Client: The target is a cell division protein from Paenibacillus: MKMSKTNKNTYTLIGQGSDMEGTLRSESGIRIEGIFRGEIESSGEVVIGASGEAHSNIKGSTIIVAGKVFGDVVAEGRLTLLENGHIVGNIDARSLVISEGGRLNGETRMDHPAAEGRAALGKSAIQTGAETV
The starting antibody Fv, numbered sequentially along its heavy (H:) and light (L:) chains, is: VH: DVQLQESGPSLVKPSQTLSLTCSVTGDSITDGLWSWIRKFPGNRLEYMGYVSSTGVTLYNPSLKSRISITRDTSKNQYYLDLNSVTTEDTATYYCANYGLEYWGQGTLVTVSA VL: DIVLTQSPATLSVTPGNSVSLSCRASQSVSKSLHWYQQKSHESPRLLIKFASTRESGIPSRFSGSGSGTDFTLSINSVETEDFGMYFCQQSRRMLTTFGGGTKLEIK

Predicted starting complex, target first:
Amino acid sequence: MKMSKTNKNTYTLIGQGSDMEGTLRSESGIRIEGIFRGEIESSGEVVIGASGEAHSNIKGSTIIVAGKVFGDVVAEGRLTLLENGHIVGNIDARSLVISEGGRLNGETRMDHPAAEGRAALGKSAIQTGAETV
Amino acid sequence: DVQLQESGPSLVKPSQTLSLTCSVTGDSITDGLWSWIRKFPGNRLEYMGYVSSTGVTLYNPSLKSRISITRDTSKNQYYLDLNSVTTEDTATYYCANYGLEYWGQGTLVTVSA
Amino acid sequence: DIVLTQSPATLSVTPGNSVSLSCRASQSVSKSLHWYQQKSHESPRLLIKFASTRESGIPSRFSGSGSGTDFTLSINSVETEDFGMYFCQQSRRMLTTFGGGTKLEIK
């Protein structure tokens, strides 16, 4: 049985050449092709296009990054980092797909973050047992 | 191993521009966000803003008309300019990476006549 | 702006005893709350990230808990090297803010 149809879907596009600041919350898709500063939250798909640069903590169901993200990314499902995509920040996702050429600088957690060991956050501070200044 | 080091004058007169340099070693500033933070007398910390690897900035609204953060990737350095300073800008200034895991040692800048 | 209120402002403790430091946010920051230690004449050091994840190299006597608006840093069996300032920091928004700090001092 079902359905249909279609014309109830909406999405938000921040076009190339835009430079916007604020909070985006949507129940549908979000696509960023310009510069956006602020929070991005969607229960649907979030796409940072190849020309997009988001200075954003991002939460979404499915997240696709072909451009640049500076901030933490939480995907309730899959995060896909495409060929020229670059994420600088920490990632929490149920699954992660990185295409050849995608870059991630930060710590990654999956739905089962039991082994937290050292991440891509750089060198650990060693405090006890050694001299301190 | 990432290290950051602030440099610049320790004394600035009111109405002048405070200018500081952060030199980064052990990593390239062509990736990431690079921050300035200050600590006032009395131990209050204030995040001032950052510059991204592409030159895009985010500034604390309280400073937005006076602050400029820039970078020179060929020198692996980034810079703070704070215009029209007053004695209330006296603070220890720190540079730090994204995530605030690595900090410079801090430099005290005193604003007085 | 998200305001972080730390309490108490000063906490005096005898080494060996356990303490808890509080940070309360003016609106929910979910788990995006981090704790820093700053000793005299040193730069801040990250202790706990995302409310409860200990940074590599930080002793296990430090732990964090909380979510939303109420967060706690606990130090079990305080050692003399632990005295100094403690700050919370939120990253729920890209423009981060810090709490006013708690001074941990020897009793």

Consultant: All structures here are computer models, and binding effects are predicted from them rather than measured.

Client: The first round is H:G32V/L:S91Q. H:G32 grazes target F70 and V88, while L:S91 has no stable contact. Is it true that these mutations would impair recognition?

Consultant: No, predicted recognition stays about level, so the parent sequence stands. The pose shifts, with H:V32 against target F70 and L:Q91 brushing N57.

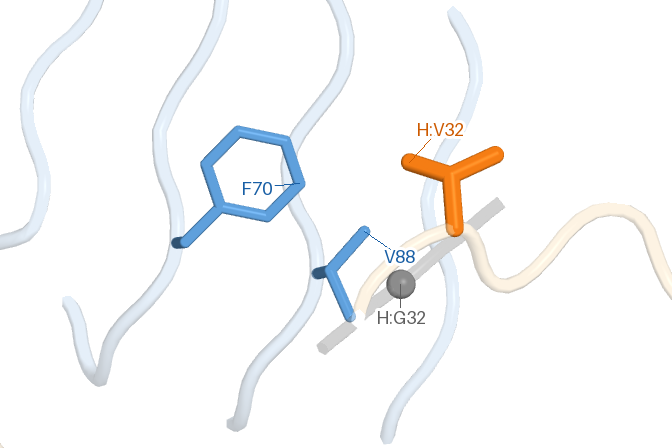
H:G32V near target F70 and V88, with the old side chain gray, the new one orange and target residues blue. Throughout, dashed lines are the polar contacts of just the one model drawn; some don't hold up in repeat predictions, and the text doesn't count them.

Client: Does H:L33D/H:T54V/H:Y98F/L:F50M hurt or help? H:L33 rests on target F70, H:T54 hydrogen-bonds to E53 and touches K68, and L:F50 meets N90. H:Y98 has no steady partner.

Consultant: It hurts predicted binding badly, leaving no reliable pose. Placing a charge against target F70 and removing a hydrogen-bonding hydroxyl are plausible costs, but neither is tested alone.

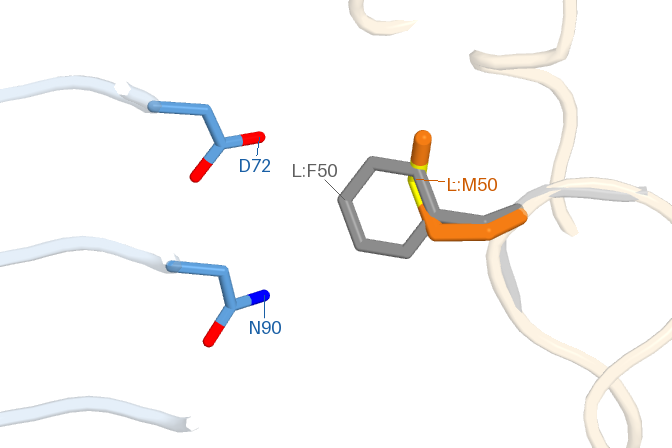
L:F50M overlaid on the parent pose, near target D72 and N90.

Client: What is the expected effect of H:Y98L alone, replacing that unpartnered CDR-H3 tyrosine?

Consultant: It is expected to diminish binding, and the pose becomes uncertain. The parent's contacts don't explain why.

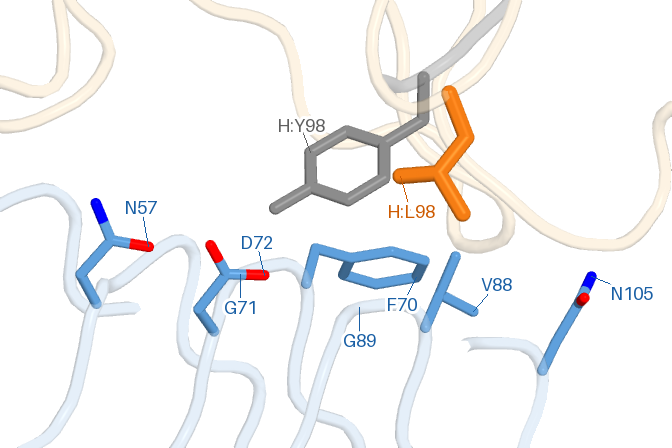
H:Y98L overlaid on the parent pose, near target F70, D72 and V88.

Client: L:M94, in CDR-L3, lies against target H55 and F70. Would L:M94F loosen the grip?

Consultant: Yes, the predicted grip loosens greatly, with no dependable pose. A flexible methionine may fit between those rings where rigid phenylalanine cannot.

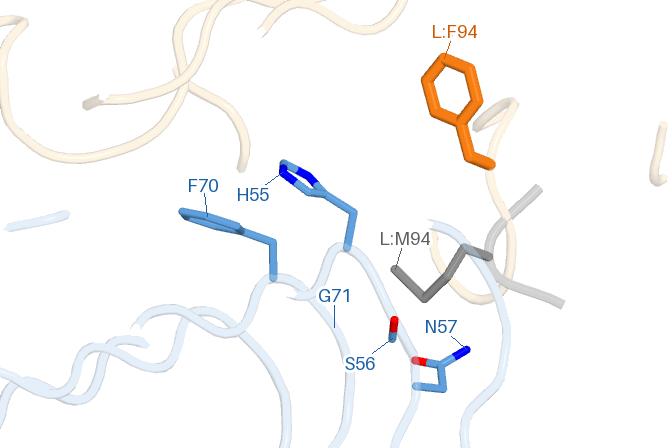
L:M94F beside target H55, N57 and F70.

Client: Framework residue L:K49 forms a salt bridge with target E107. L:K49L would impair recognition: true?

Consultant: True, predicted recognition suffers and the pose is in doubt. Leucine cannot pair with glutamate, which suggests the positive charge matters.

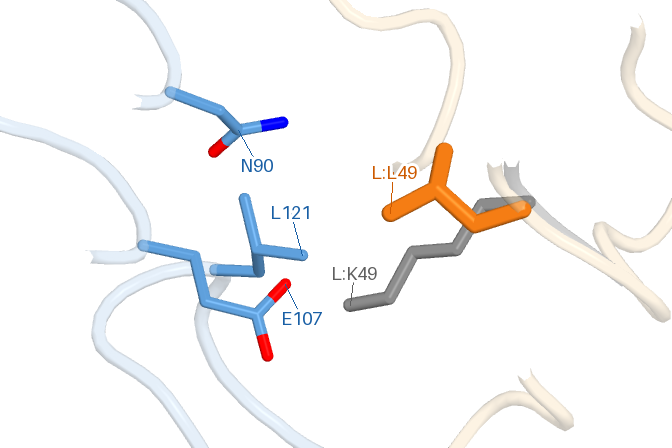
L:K49L overlaid on the parent pose, near target N90 and E107.

Client: Say whether H:S52G/H:Y102F/L:S91Y/L:R92T hurts or helps. H:S52 hydrogen-bonds to target E53 and touches F70. L:R92 salt-bridges to E39 and makes a backbone hydrogen bond with N57. The other two lack stable contacts.

Consultant: It hurts severely in the prediction, and no convincing pose emerges. Lost polar contacts or crowding by the new tyrosine could be responsible.

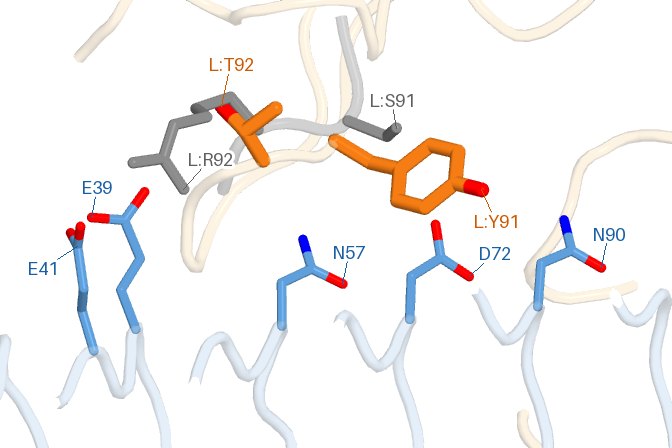
L:R92T and L:S91Y overlaid on the parent pose, near target E39 and N57.

Client: H:S53, in CDR-H2, only skims target F70. What should I expect from H:S53Y?

Consultant: Expect enhanced binding; this becomes the parent sequence. H:Y53 lies against target K68, F70 and H86 and hydrogen-bonds to H86, probably covering surface that serine cannot reach. As the pose shifts, H:D31 leaves target H86 and bonds to N105, and H:S52 loses its bond to E53. L:R93 meets target E39 but also nears the like-charged R25.

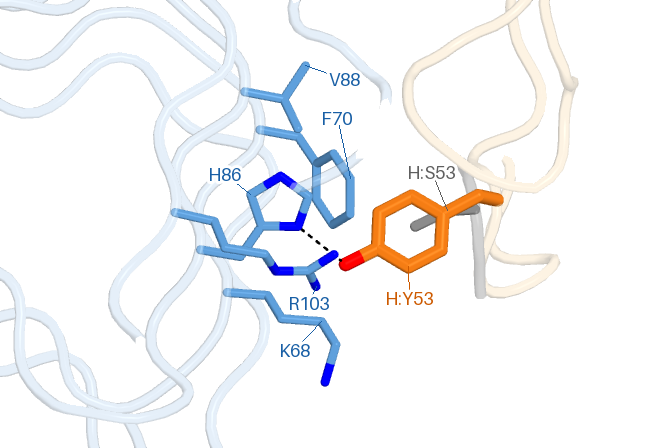
H:S53Y among target K68, F70 and H86.

Client: Would H:L33I/L:R92K lose grip? H:L33 sits on target F70, and L:R92 engages E39 and N57.

Consultant: No, the modelled grip tightens, and both mutations join the parent sequence. In a shifted pose, H:I33 reaches target V88 as well as F70, while L:K92 keeps the backbone bond to N57 without the E39 salt bridge. Broader hydrophobic contact may explain the gain, though this round cannot separate the two mutations.

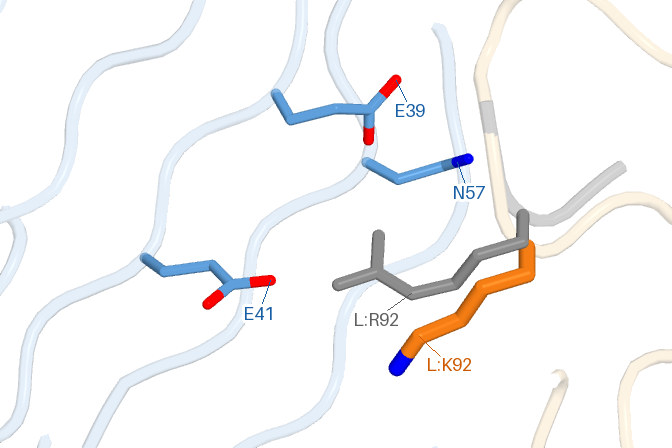
L:R92K near target E39 and N57.

Client: H:T30, in CDR-H1, makes no lasting contact. Is it true that H:T30S would impair recognition?

Consultant: No, predicted recognition holds steady. Serine finds no partner either, and the parent sequence stays.

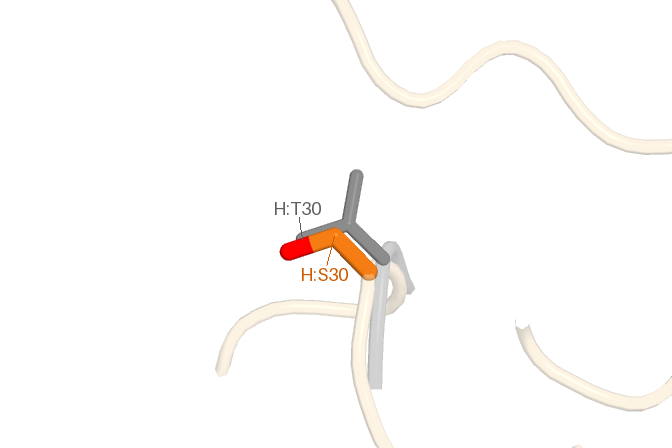
H:T30S, with no target residue close enough to show.

Client: Does H:Y53W/H:V56L/H:Y98N/L:F50V help or hurt? H:Y53 covers target K68, F70 and H86, H:V56 touches I35 and H55, and L:F50 meets N90. H:Y98 now hydrogen-bonds to target D72 and contacts G89.

Consultant: Predicted binding is hurt badly, with no trustworthy pose. Larger side chains may overcrowd CDR-H2, but any of the mutations could contribute.

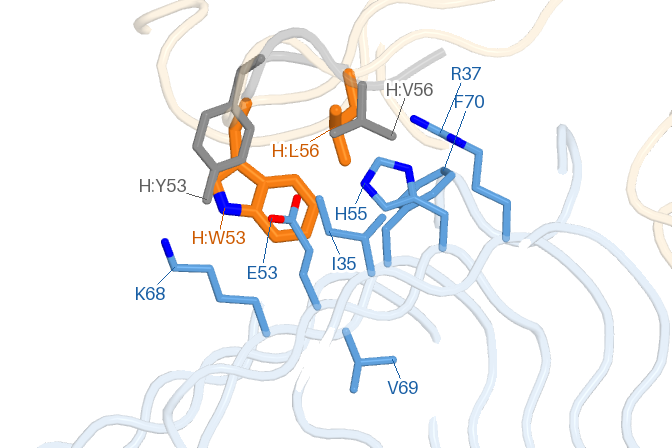
H:Y53W and H:V56L near target I35, H55, K68 and F70.

Client: What is the expected effect of H:I33L/H:Y53S/H:T54S/H:Y98L? The current residues all touch target F70, except H:Y98 at D72 and G89. H:T54 also bonds to E53.

Consultant: Binding is expected to fall sharply. H:L33 loses target V88, H:S53 only grazes K68 and F70, and H:S54 keeps just the E53 bond. H:L98 trades its contacts for target V88. The pose shifts, bringing H:S52 and H:V56 to target E53 but costing CDR-L3 contacts at G38 and E39. Thinner coverage around F70 is a likely cause.

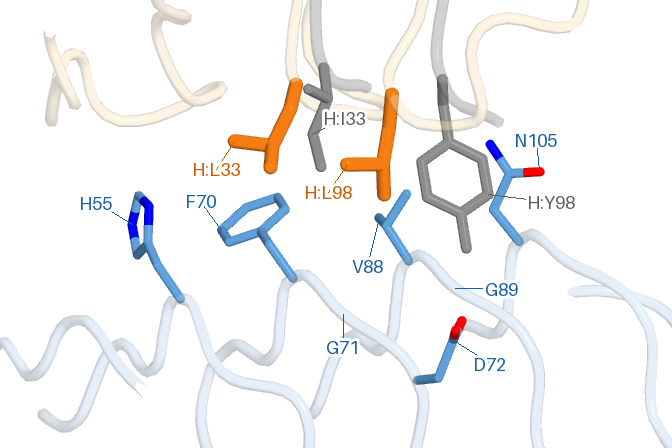
H:Y98L and H:I33L near target F70, D72 and V88.

Client: Would H:I33L alone loosen the grip, given that isoleucine touches target F70 and V88?

Consultant: Yes, the predicted grip is far looser. Leucine keeps only target F70, and in the shifted pose L:M94 loses G38 and N57, although H:V56 gains E53. Isoleucine's branching near the backbone seems to suit this spot, which supports crediting it for the earlier gain.

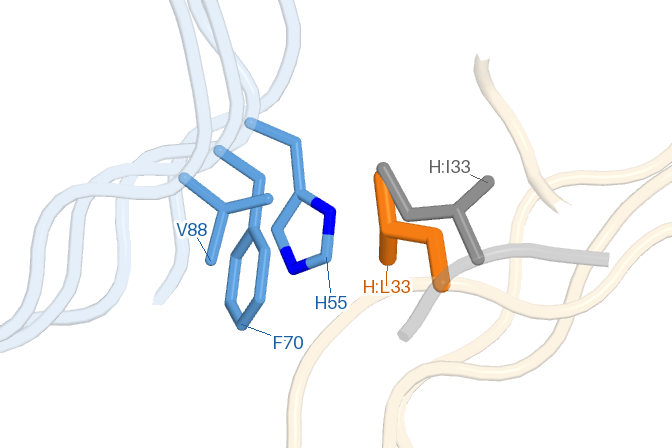
H:I33L beside target H55, F70 and V88.

Client: L:K31, in CDR-L1, has no steady contact. L:K31T would impair recognition: true?

Consultant: Not true; predicted recognition is about the same, so the parent sequence remains. The pose shifts, with threonine just brushing target R109 and H:V56 reaching E53.

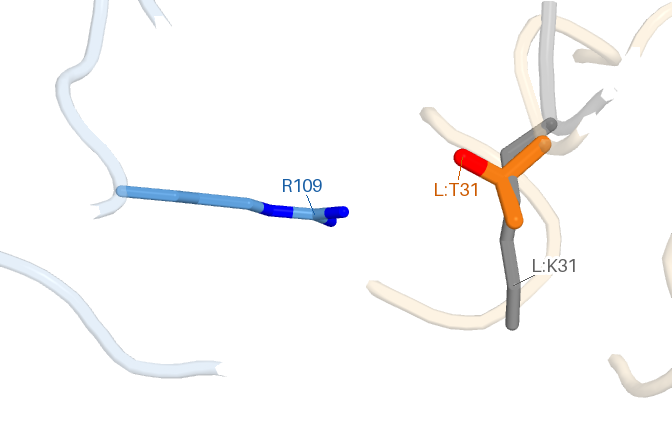
L:K31T near target R109.

Client: Say whether H:I33F/H:S52Y/H:L58G/H:Y98W hurts or helps. H:I33 and H:S52 both touch target F70, H:L58 skims H55, and H:Y98 bonds to D72.

Consultant: It hurts greatly in the prediction, and the pose is unresolved. Several bigger rings may overfill the space around target F70, though no single mutation can be blamed.

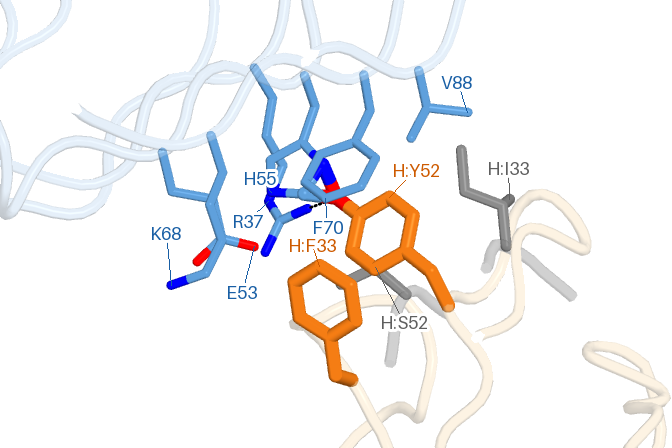
H:S52Y and H:I33F near target H55, F70 and V88.

Client: What should I expect from H:D31E/H:Y98G/L:T53R/L:E55L? H:D31 hydrogen-bonds to target N105, H:Y98 engages D72 and G89, L:T53 grazes R109, and L:E55 has no stable partner.

Consultant: Expect enhanced binding; all four enter the parent sequence. L:R53 forms a salt bridge with target E107, despite the like-charged R109 nearby. H:E31 only brushes target R103 and N105, while H:G98 and L:L55 make no steady contact. The pose shifts and H:V56 gains target E53. The new bridge may drive the gain, but it is not isolated. The H:Y98 ring is apparently dispensable in this combination.

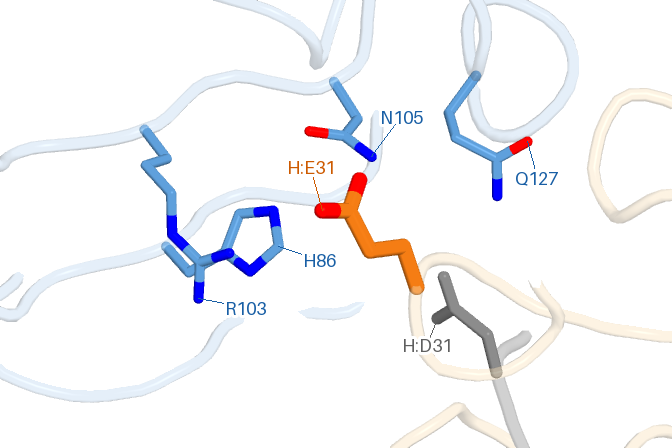
H:D31E near target H86, R103 and N105.

Client: Would L:H34Y/L:F50I/L:S91N/L:R93Y lose grip? L:H34 lacks a steady partner, L:F50 rests on target N90, L:S91 makes a backbone hydrogen bond with N57, and L:R93 touches E39.

Consultant: Yes, the modelled grip loosens. L:N91 and L:Y93 preserve the old contacts, but L:I50 leaves target N90 and merely skims R109, and L:Y34 only grazes D72 and N90. L:M94 also loses target N57 as the pose shifts. Those losses may account for the decline.

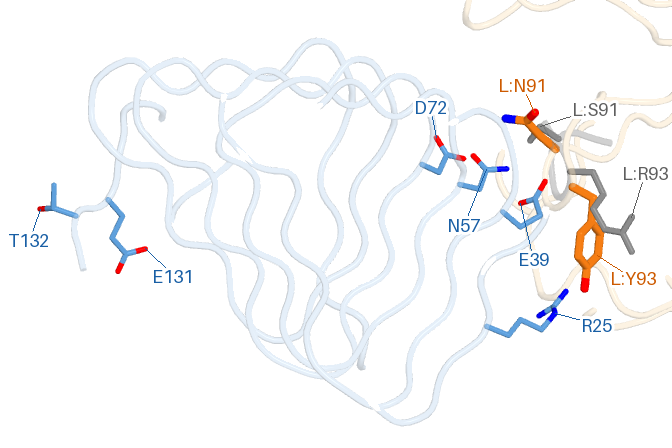
L:S91N and L:R93Y near target R25, E39 and N57.

Client: Neither H:T30 nor L:K31 holds the target steadily. Is it true that H:T30S/L:K31T would impair recognition?

Consultant: No, predicted recognition barely moves. Neither replacement finds a lasting contact, and the parent sequence is kept.

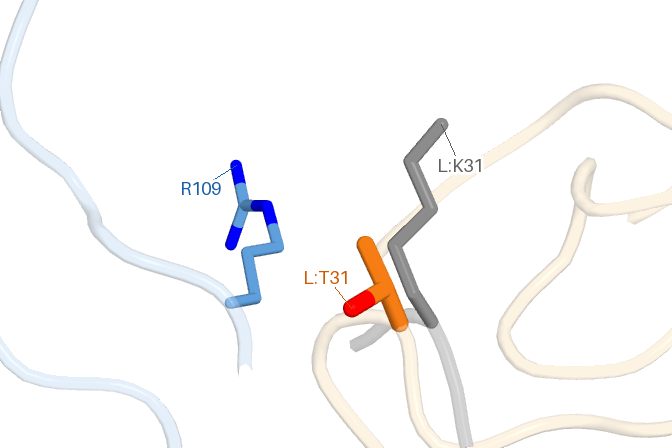
L:K31T shown with target R109.

Client: Which design is best overall?

Consultant: The one carrying H:D31E/H:L33I/H:S53Y/H:Y98G/L:T53R/L:E55L/L:R92K. It is predicted to bind far better than the start, with a confidently modelled interface: VH: DVQLQESGPSLVKPSQTLSLTCSVTGDSITEGIWSWIRKFPGNRLEYMGYVSYTGVTLYNPSLKSRISITRDTSKNQYYLDLNSVTTEDTATYYCANGGLEYWGQGTLVTVSA VL: DIVLTQSPATLSVTPGNSVSLSCRASQSVSKSLHWYQQKSHESPRLLIKFASRRLSGIPSRFSGSGSGTDFTLSINSVETEDFGMYFCQQSKRMLTTFGGGTKLEIK

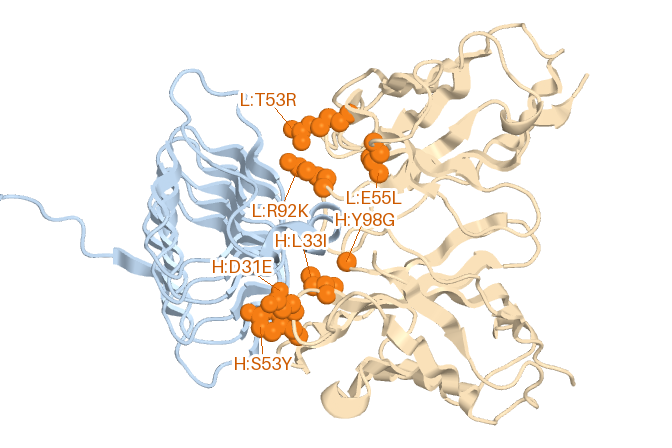
The final complex, with the target pale blue, the binder pale orange and side chains that differ from the start as orange spheres.

Client: What does this target want from a binder?

Consultant: The predictions favor close coverage of target F70 and its neighbors. That means isoleucine at H:33, reaching V88, and tyrosine at H:53, spanning K68 to H86, both supported by single mutations. Around them, the best design keeps small polar H:S52 and H:T54, the latter bonded to target E53, with H:Y50 and H:V56 at target H55.

They also favor flexible methionine at L:94 and positive charge facing target E107, from L:K49 and probably L:R53. L:F50 stays on target N90 and H:K64 pairs with E21, while backbone hydrogen bonds link H:T57 to target R37 and CDR-L3 to N57 and E39.

Avoid leucine at H:33, phenylalanine at L:94 and loss of the L:49 charge. Extra bulk at H:33, H:52 or H:56 is suspect, though tried only in combinations. H:98 is less clear, since leucine alone fares worse while glycine appears in the best design. The substitutions tried at H:30 and L:31 make little predicted difference.